The starting design is a 71-residue minibinder modelled against a YbjN domain-containing protein from Rhodobacterales, with two helices and a loop resting on a largely helical face of the target.

Target sequence, possibly one domain of the full protein: MNINLGIVGAMSAAVLMGTASLAEVTASNASTILDALHEYGYTGTMEKDSDGDPKIASKVSKTDFDVYFYGCTENTNCKSVIFKAGYNLKNGISALKINEWNRNKRFSRAYIDDESDPFLEMDVNLDYDGVGSENFQDTLDWWRVSVENFEDFIDW

Starting binder sequence: GISKEEEAELMAQLRKVFLKYIALMKQGKDPESPQMLEADKAIKTAKEVYLDRPATSEAEAKAVAALVAVQ

Predicted structure:
Amino acid sequence: MNINLGIVGAMSAAVLMGTASLAEVTASNASTILDALHEYGYTGTMEKDSDGDPKIASKVSKTDFDVYFYGCTENTNCKSVIFKAGYNLKNGISALKINEWNRNKRFSRAYIDDESDPFLEMDVNLDYDGVGSENFQDTLDWWRVSVENFEDFIDW
Amino acid sequence: GISKEEEAELMAQLRKVFLKYIALMKQGKDPESPQMLEADKAIKTAKEVYLDRPATSEAEAKAVAALVAVQ
């Protein structure tokens, strides 16, 4: 296991099935995304958001996050996802510090809410033919690295 | 910042190591084994360099060396 689950403790990761030509990852079937998370060693629980669209609850390092599905038709056949984490920071964080993150970091964006609590997001377009399995595994690892760096950045 | 040539070398080495890493995971290699832990550390270090703008040439060179060492 894993990855990384912060585990790597530091430590961890799971099995991708290797015959490559099969692995089209799209948002059209949310269980495909859940399976990919599990194969890379993330936890994951399938849920529904307030509109009835799929949502996956997961965790990496010290961060709970959700994968939200967008562009859905009748709560399925979705086109994209957003990985999203929010942090309840006792003293908040300034917009200037959040701007520092956004100026200097790829692969994510950050913002604060009205309580100055920070959020980290990564949008992934999975429309049309989606992406290959190795591409998506790499995206999952970029999310982990971004989260771990954001945790340090905000002193989580 | 790093040059286009430095970035290309970093990403070429990262690709080699990452593809091997996920292949070993598929084969059931123990993720806590020394081989896998060193690969994970090298992958993370390289991604941190690529994640950052601006990274330095020193950081890039260290990341590349770490990736090569685990191949």

On the binder's first helix, Glu7 pairs with the target's Arg106, while Phe18, Leu19, Ile22 and Met25 cover a patch made of the target's Tyr40, Glu134, Gln137, Asp138 and Asp141. The second helix forms salt bridges through Asp40, Lys44 and Lys47. Its Tyr50 and Leu51, with the loop that follows, meet the target's Trp142 and the stretch from Asn104 to Phe107.

All structures and effects described here are computed, from evaluating the interface in predicted models, and none is measured. Each mutant is compared with the working design, the best one so far, which at first is the starting design.

Lys47→Met is predicted to be strongly deleterious. The lysine, on the second helix, forms salt bridges with the target's Asp138 and Asp141 and lays its hydrocarbon stem against Trp142 and Val145. With methionine, the complex can no longer be modelled reliably. Methionine offers a similar stem without the charge, so the likely cost is leaving the aspartates without their partner.

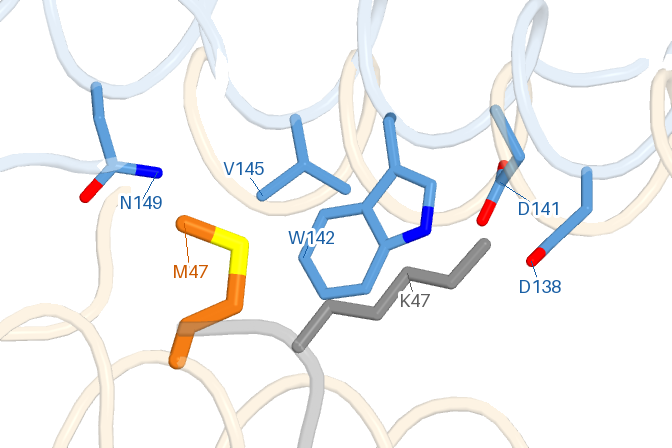
Lys47→Met laid onto the working design's pose near target Asp138, Asp141, Trp142 and Val145, with the old side chain gray, the new one orange and target residues blue. Throughout, dashed lines are the polar contacts of just the one model drawn; the text follows the consensus of the predictions, so the two can differ.

Glu7→Arg, early in the first helix, is predicted to be very damaging. The glutamate makes a salt bridge with the target's Arg106, and the mutant has no dependable placement on the target. Reversing the charge would turn an attraction into a repulsion, which is a plausible cause.

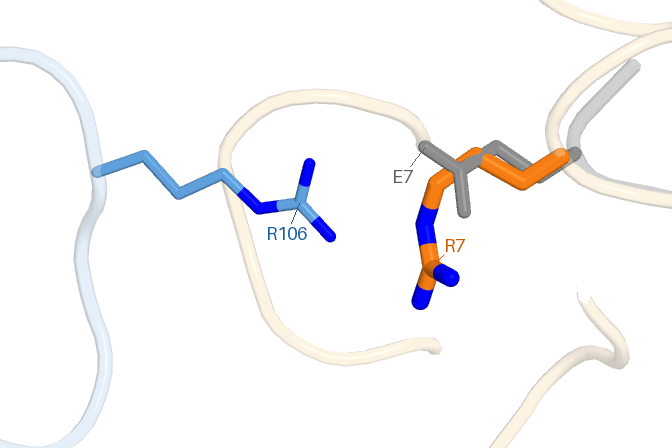
Glu7→Arg overlaid on the working design's pose, beside target Arg106.

With Ile22→Lys, the binder is predicted to bind far more weakly. Isoleucine rests against the target's Glu134, and a lysine might seem a natural partner for that acid. Yet no trustworthy arrangement of the complex emerges. Perhaps the site needs compact nonpolar bulk, but the contacts do not settle it.

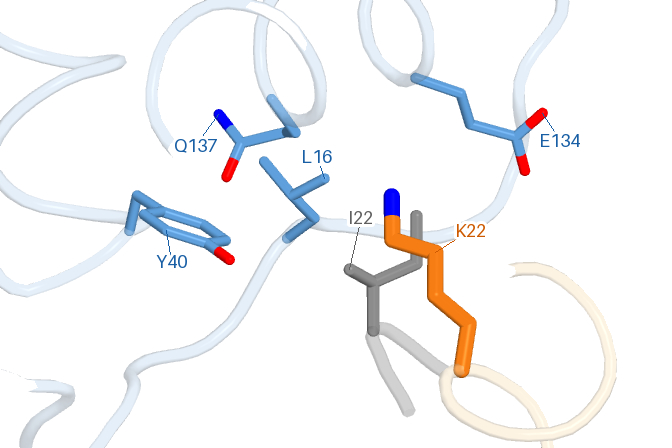
Ile22→Lys overlaid on the working design's pose, with target Leu16, Tyr40, Glu134 and Gln137.

Phe18→Ile is predicted to be highly deleterious. The ring reaches from the first helix across the target's Tyr40, Gln137, Asp138 and Asp141, and with isoleucine the binding mode becomes uncertain. A shorter, branched side chain probably cannot cover the same surface, however hydrophobic it is.

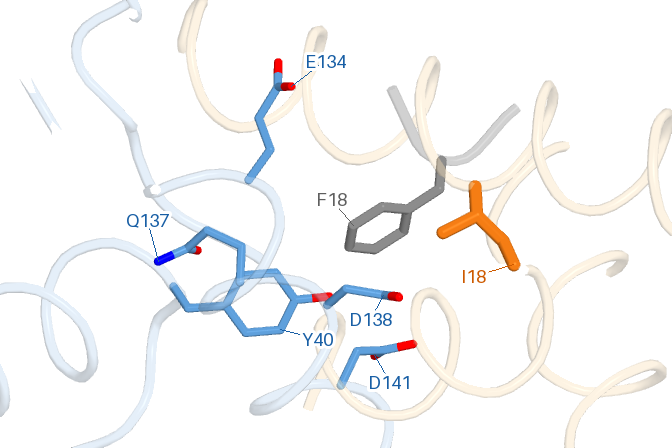
Phe18→Ile overlaid on the working design's pose, among target Tyr40, Gln137, Asp138 and Asp141.

The replacement Glu7→Asp is predicted to do severe damage. It keeps the negative charge facing the target's Arg106 but shortens the side chain by one carbon, and the prediction fails to settle on a complex. Taken with the arginine mutant, this suggests that the salt bridge needs both the right charge and enough reach.

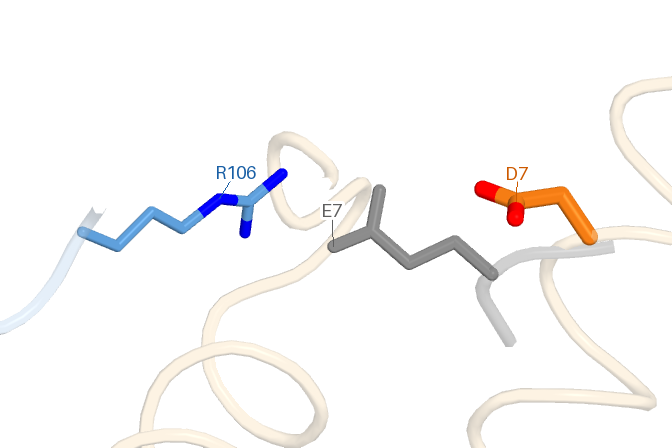
Glu7→Asp overlaid on the working design's pose, beside target Arg106.

Phe18→Leu is predicted to bind much more weakly. Leucine branches farther from the backbone than isoleucine and generally suits a helix better, yet it too leaves the binder without a reliable position. Both lack the broad, flat ring that lies over the target's Gln137, Asp138 and Asp141, which points to shape as the missing property.

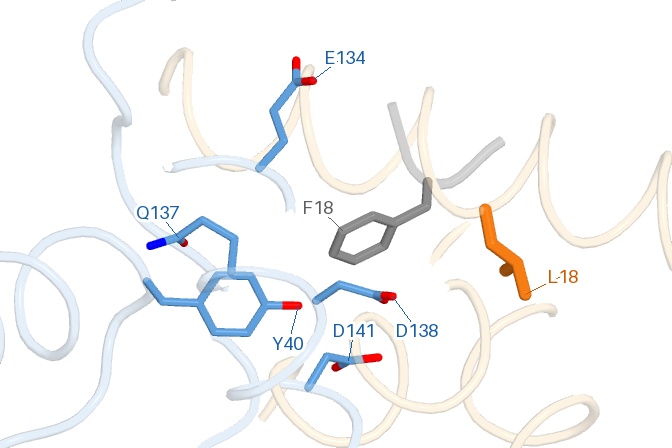
Phe18→Leu overlaid on the working design's pose, among target Tyr40, Gln137, Asp138 and Asp141.

Met25→Lys, late in the first helix, is predicted to be strongly beneficial. Methionine simply leans on the target's Tyr40, whereas lysine donates a hydrogen bond to that residue's backbone. Elsewhere, the binder's Leu14 gains contact with the target's Trp142, and Ile22 loses contact with Glu134. The gain plausibly comes from a similarly long, flexible side chain that now has a polar tip to anchor it. This mutant becomes the working design.

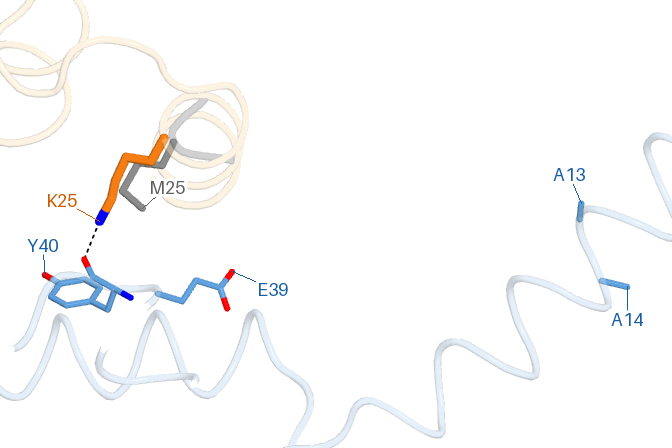
Met25→Lys with target Ala13, Ala14, Glu39 and Tyr40.

Lys44→Tyr is predicted to be very damaging. This second-helix lysine forms a salt bridge with the target's Glu148. Tyrosine cannot supply the charge and brings a rigid ring in its place, and no credible complex results. The lost ion pair, the added bulk or both could be responsible.

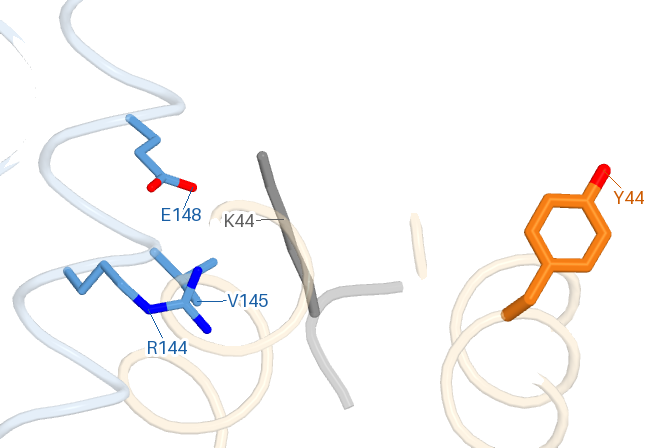
Lys44→Tyr overlaid on the working design's pose, near target Arg144, Val145 and Glu148.

Phe18→Leu, now made with Lys25 present, is predicted to be strongly deleterious. This time the contacts can be read: where the ring spans the target's Gln137, Asp138 and Asp141, leucine reaches only Asp138. The binder's Leu14 also leaves Trp142. Its Glu48 gains a hydrogen bond to the target's Asn149 and its Asp52 a salt bridge to Lys105, but these apparently cannot make up for the lost coverage.

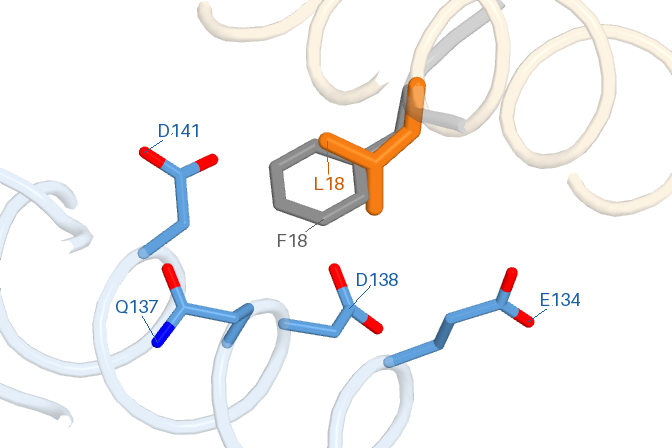
Phe18→Leu with target Glu134, Gln137, Asp138 and Asp141.

For Lys47→Ser, the prediction is far weaker binding. Serine is too short to take over either the salt bridges to the target's Asp138 and Asp141 or the nonpolar contact with Trp142 and Val145, and the binder's placement becomes unreliable. A small polar group seems no better a substitute here than methionine's uncharged chain.

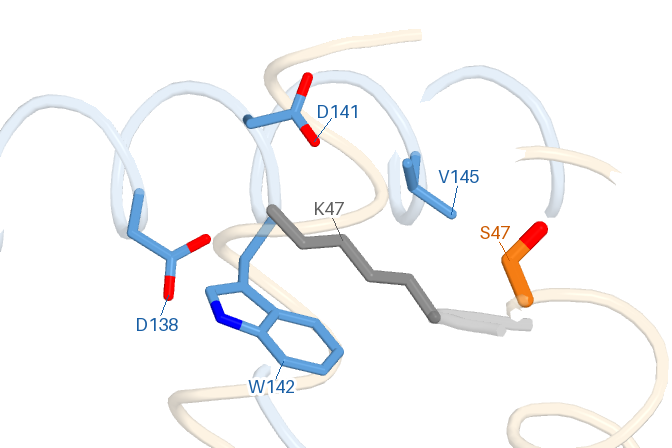
Lys47→Ser overlaid on the working design's pose, near target Asp138, Asp141, Trp142 and Val145.

Ile43→His is predicted to be severely damaging. The isoleucine, on the second helix, only grazes the target's Asp141, yet the histidine mutant gives no convincing complex. So slight a contact does not explain the result. A polar ring might crowd the neighbouring salt bridges or disturb the binder's own packing.

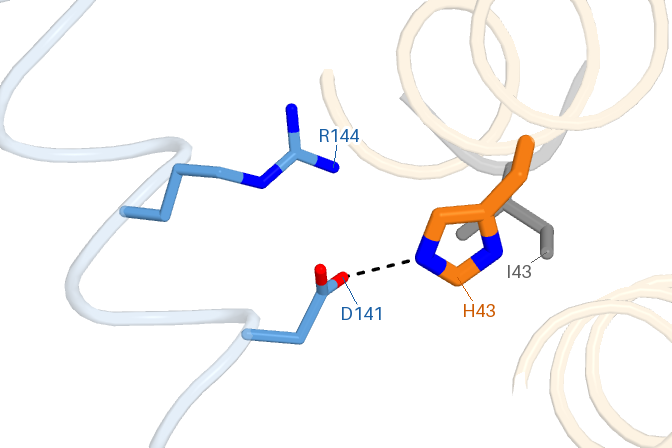
Ile43→His beside target Asp141 and Arg144.

In the loop after the second helix, Asp52→Glu is predicted to be highly deleterious. In the working design, the aspartate makes only glancing contact with the target's Asn104 and Lys105. Glutamate keeps the charge and adds a carbon, but the binding mode is left in doubt. The contacts offer little explanation, though aspartate often stabilizes local backbone turns in ways glutamate cannot.

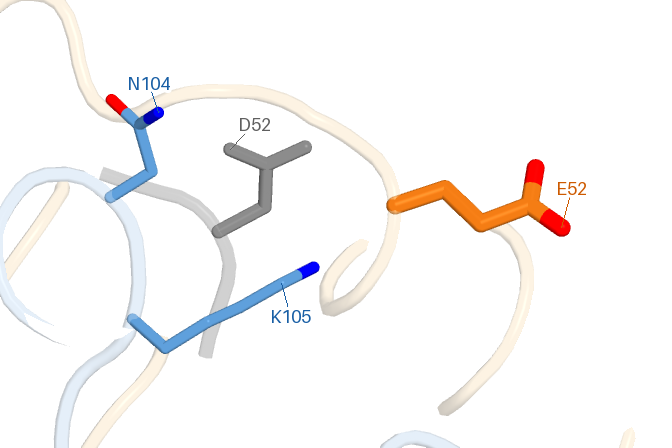
Asp52→Glu overlaid on the working design's pose, beside target Asn104 and Lys105.

Lys26→Arg is predicted to bind more weakly. The first-helix lysine only brushes the target's Glu39, while arginine forms a salt bridge with it and a hydrogen bond to Ser133. Farther away, the binder's Glu48 hydrogen-bonds to Asn149, and Leu51 gains the target's Lys105 and Asn149 but loses Val145. Leu14 also parts from Trp142. These shifts give no clear cause, and they show that new polar bonds need not improve an interface as a whole. The working design keeps Lys26.

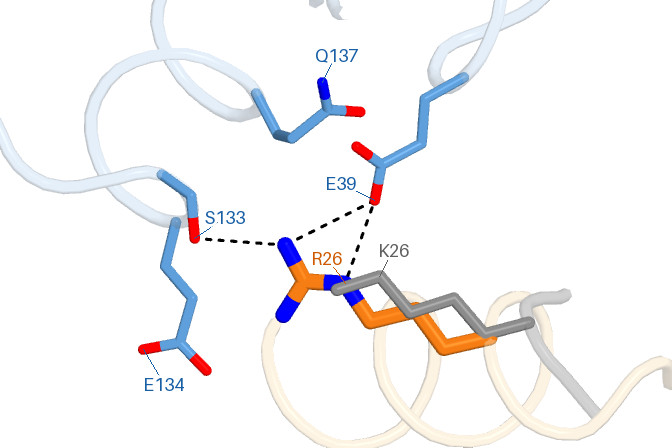
Lys26→Arg with target Glu39, Ser133, Glu134 and Gln137.

Pro54→Asn, in the binder's loop, is predicted to be advantageous. Proline merely touches the target's Asn104, whereas asparagine hydrogen-bonds to it. The binder's Ile22 returns to Glu134, Glu48 gains a hydrogen bond to Asn149, and Leu51 trades Val145 for Asn149, while Leu14 loses Trp142. Several of these shifts also occur in the Arg26 mutant, so the new bond to Asn104, perhaps helped by a freer backbone, is the likelier source of the gain. Asn54 joins Lys25 in the working design.

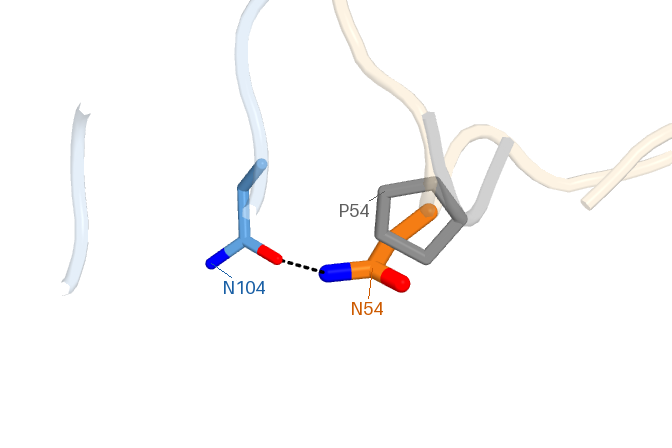
Pro54→Asn beside target Asn104.

Leu51→Met, at the end of the second helix, is predicted to bind more tightly. Leucine contacts the target's Lys105, Arg106, Phe107, Trp142 and Asn149. Methionine keeps Lys105, Arg106 and Asn149, along with the hydrogen bond between its backbone and that of Arg106, but gives up the aromatic residues. The binder's Tyr50 also loses a hydrogen bond to Arg106. These losses do not account for an improvement, although an unbranched chain may fit with less strain. Met51 is carried forward.

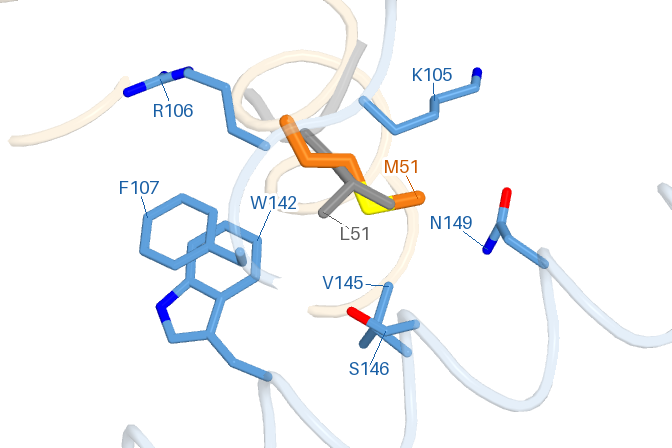
Leu51→Met among target Lys105, Arg106, Phe107, Trp142 and Asn149.

Lys25→Tyr is predicted to be strongly damaging. Lysine lies against the target's Tyr40 and hydrogen-bonds to its backbone, while tyrosine instead meets Gly9, Ala10 and Met11 near the target's N-terminus. The binder's Phe18 loses Gln137, and both Leu19 and Ile22 lose Glu134. The ring seems unable to reproduce the lysine's anchor, and the first helix's hold appears to loosen as a result.

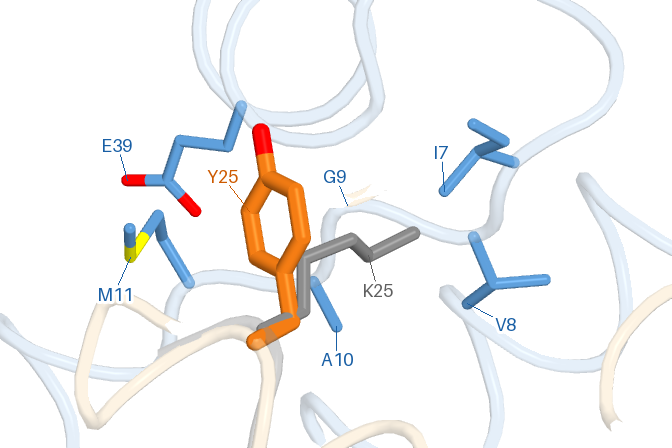
Lys25→Tyr with the old binder laid onto the new pose, near target Gly9, Ala10, Met11 and Glu39.

With Phe18→His, the mutant is predicted to bind much more weakly. Histidine touches the target's Asp138 and hydrogen-bonds to it, but lacks phenylalanine's contacts with Gln137 and Asp141. The binder's Ile22 also loses Glu134. As with leucine and isoleucine, the side chain is probably too small for the patch, and neither aromaticity nor a hydrogen bond compensates.

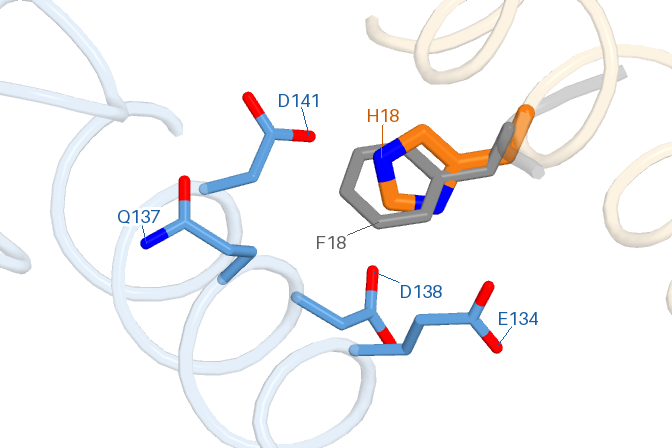
Phe18→His with target Glu134, Gln137, Asp138 and Asp141.

Lys47→Phe is predicted to be severely deleterious. A ring could in principle suit the target's Trp142 and Val145, but it cannot replace the salt bridges to Asp138 and Asp141, and the complex cannot be placed with any certainty. Methionine, serine and phenylalanine differ widely in size and polarity, so their shared lack of positive charge is the simplest explanation.

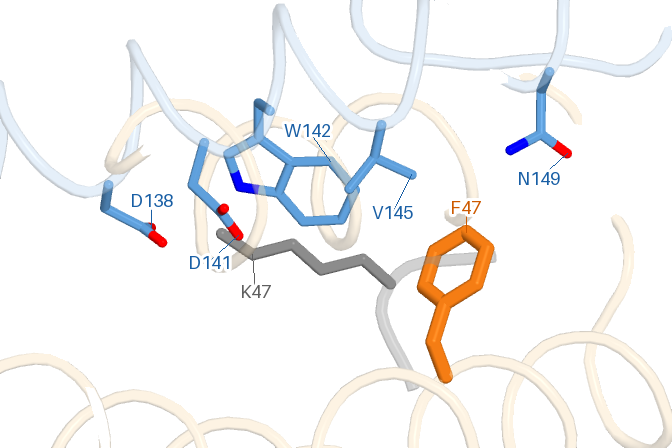
Lys47→Phe overlaid on the working design's pose, near target Asp138, Asp141, Trp142 and Val145.

The best design overall carries Met25→Lys/Leu51→Met/Pro54→Asn. It is predicted to bind far more tightly than the starting design, and its interface is modelled with confidence.

Final binder sequence: GISKEEEAELMAQLRKVFLKYIALKKQGKDPESPQMLEADKAIKTAKEVYMDRNATSEAEAKAVAALVAVQ

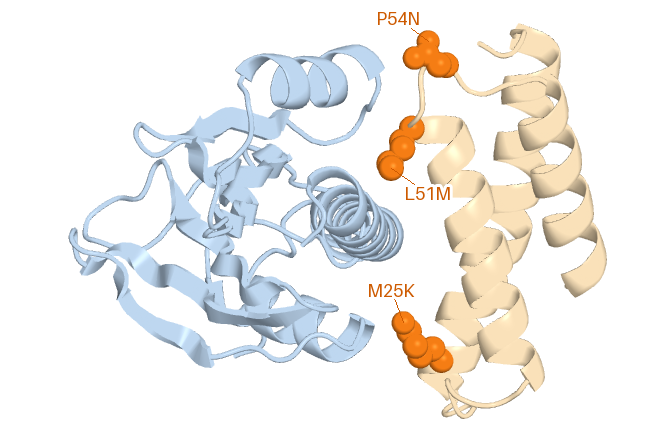
The whole final complex, with the target pale blue, the binder pale orange and the side chains that differ from the start shown as orange spheres.

At the centre of this interface, the predictions favor two complementary side chains around the target's Asp138 and Asp141: a broad nonpolar ring at binder position 18, and a long, positive lysine at 47 whose stem also covers Trp142 and Val145. Around them they favor Lys44 opposite Glu148, a full-length glutamate at 7 on the Arg106 side, and isoleucine at 22 against Glu134. At the edges, they prefer lysine at 25 to reach the backbone of the target's Tyr40, flexible methionine at 51 along Lys105 and Arg106, and asparagine at 54 to hydrogen-bond with Asn104.

The predictions argue against shrinking the ring at binder position 18, removing the charge at 47, shortening or reversing the acid at 7, placing lysine at 22, or putting tyrosine at 25 or 44. They also favor keeping the binder's Lys26, Ile43 and Asp52, where even a light contact with the target does not mean the residue can be freely replaced.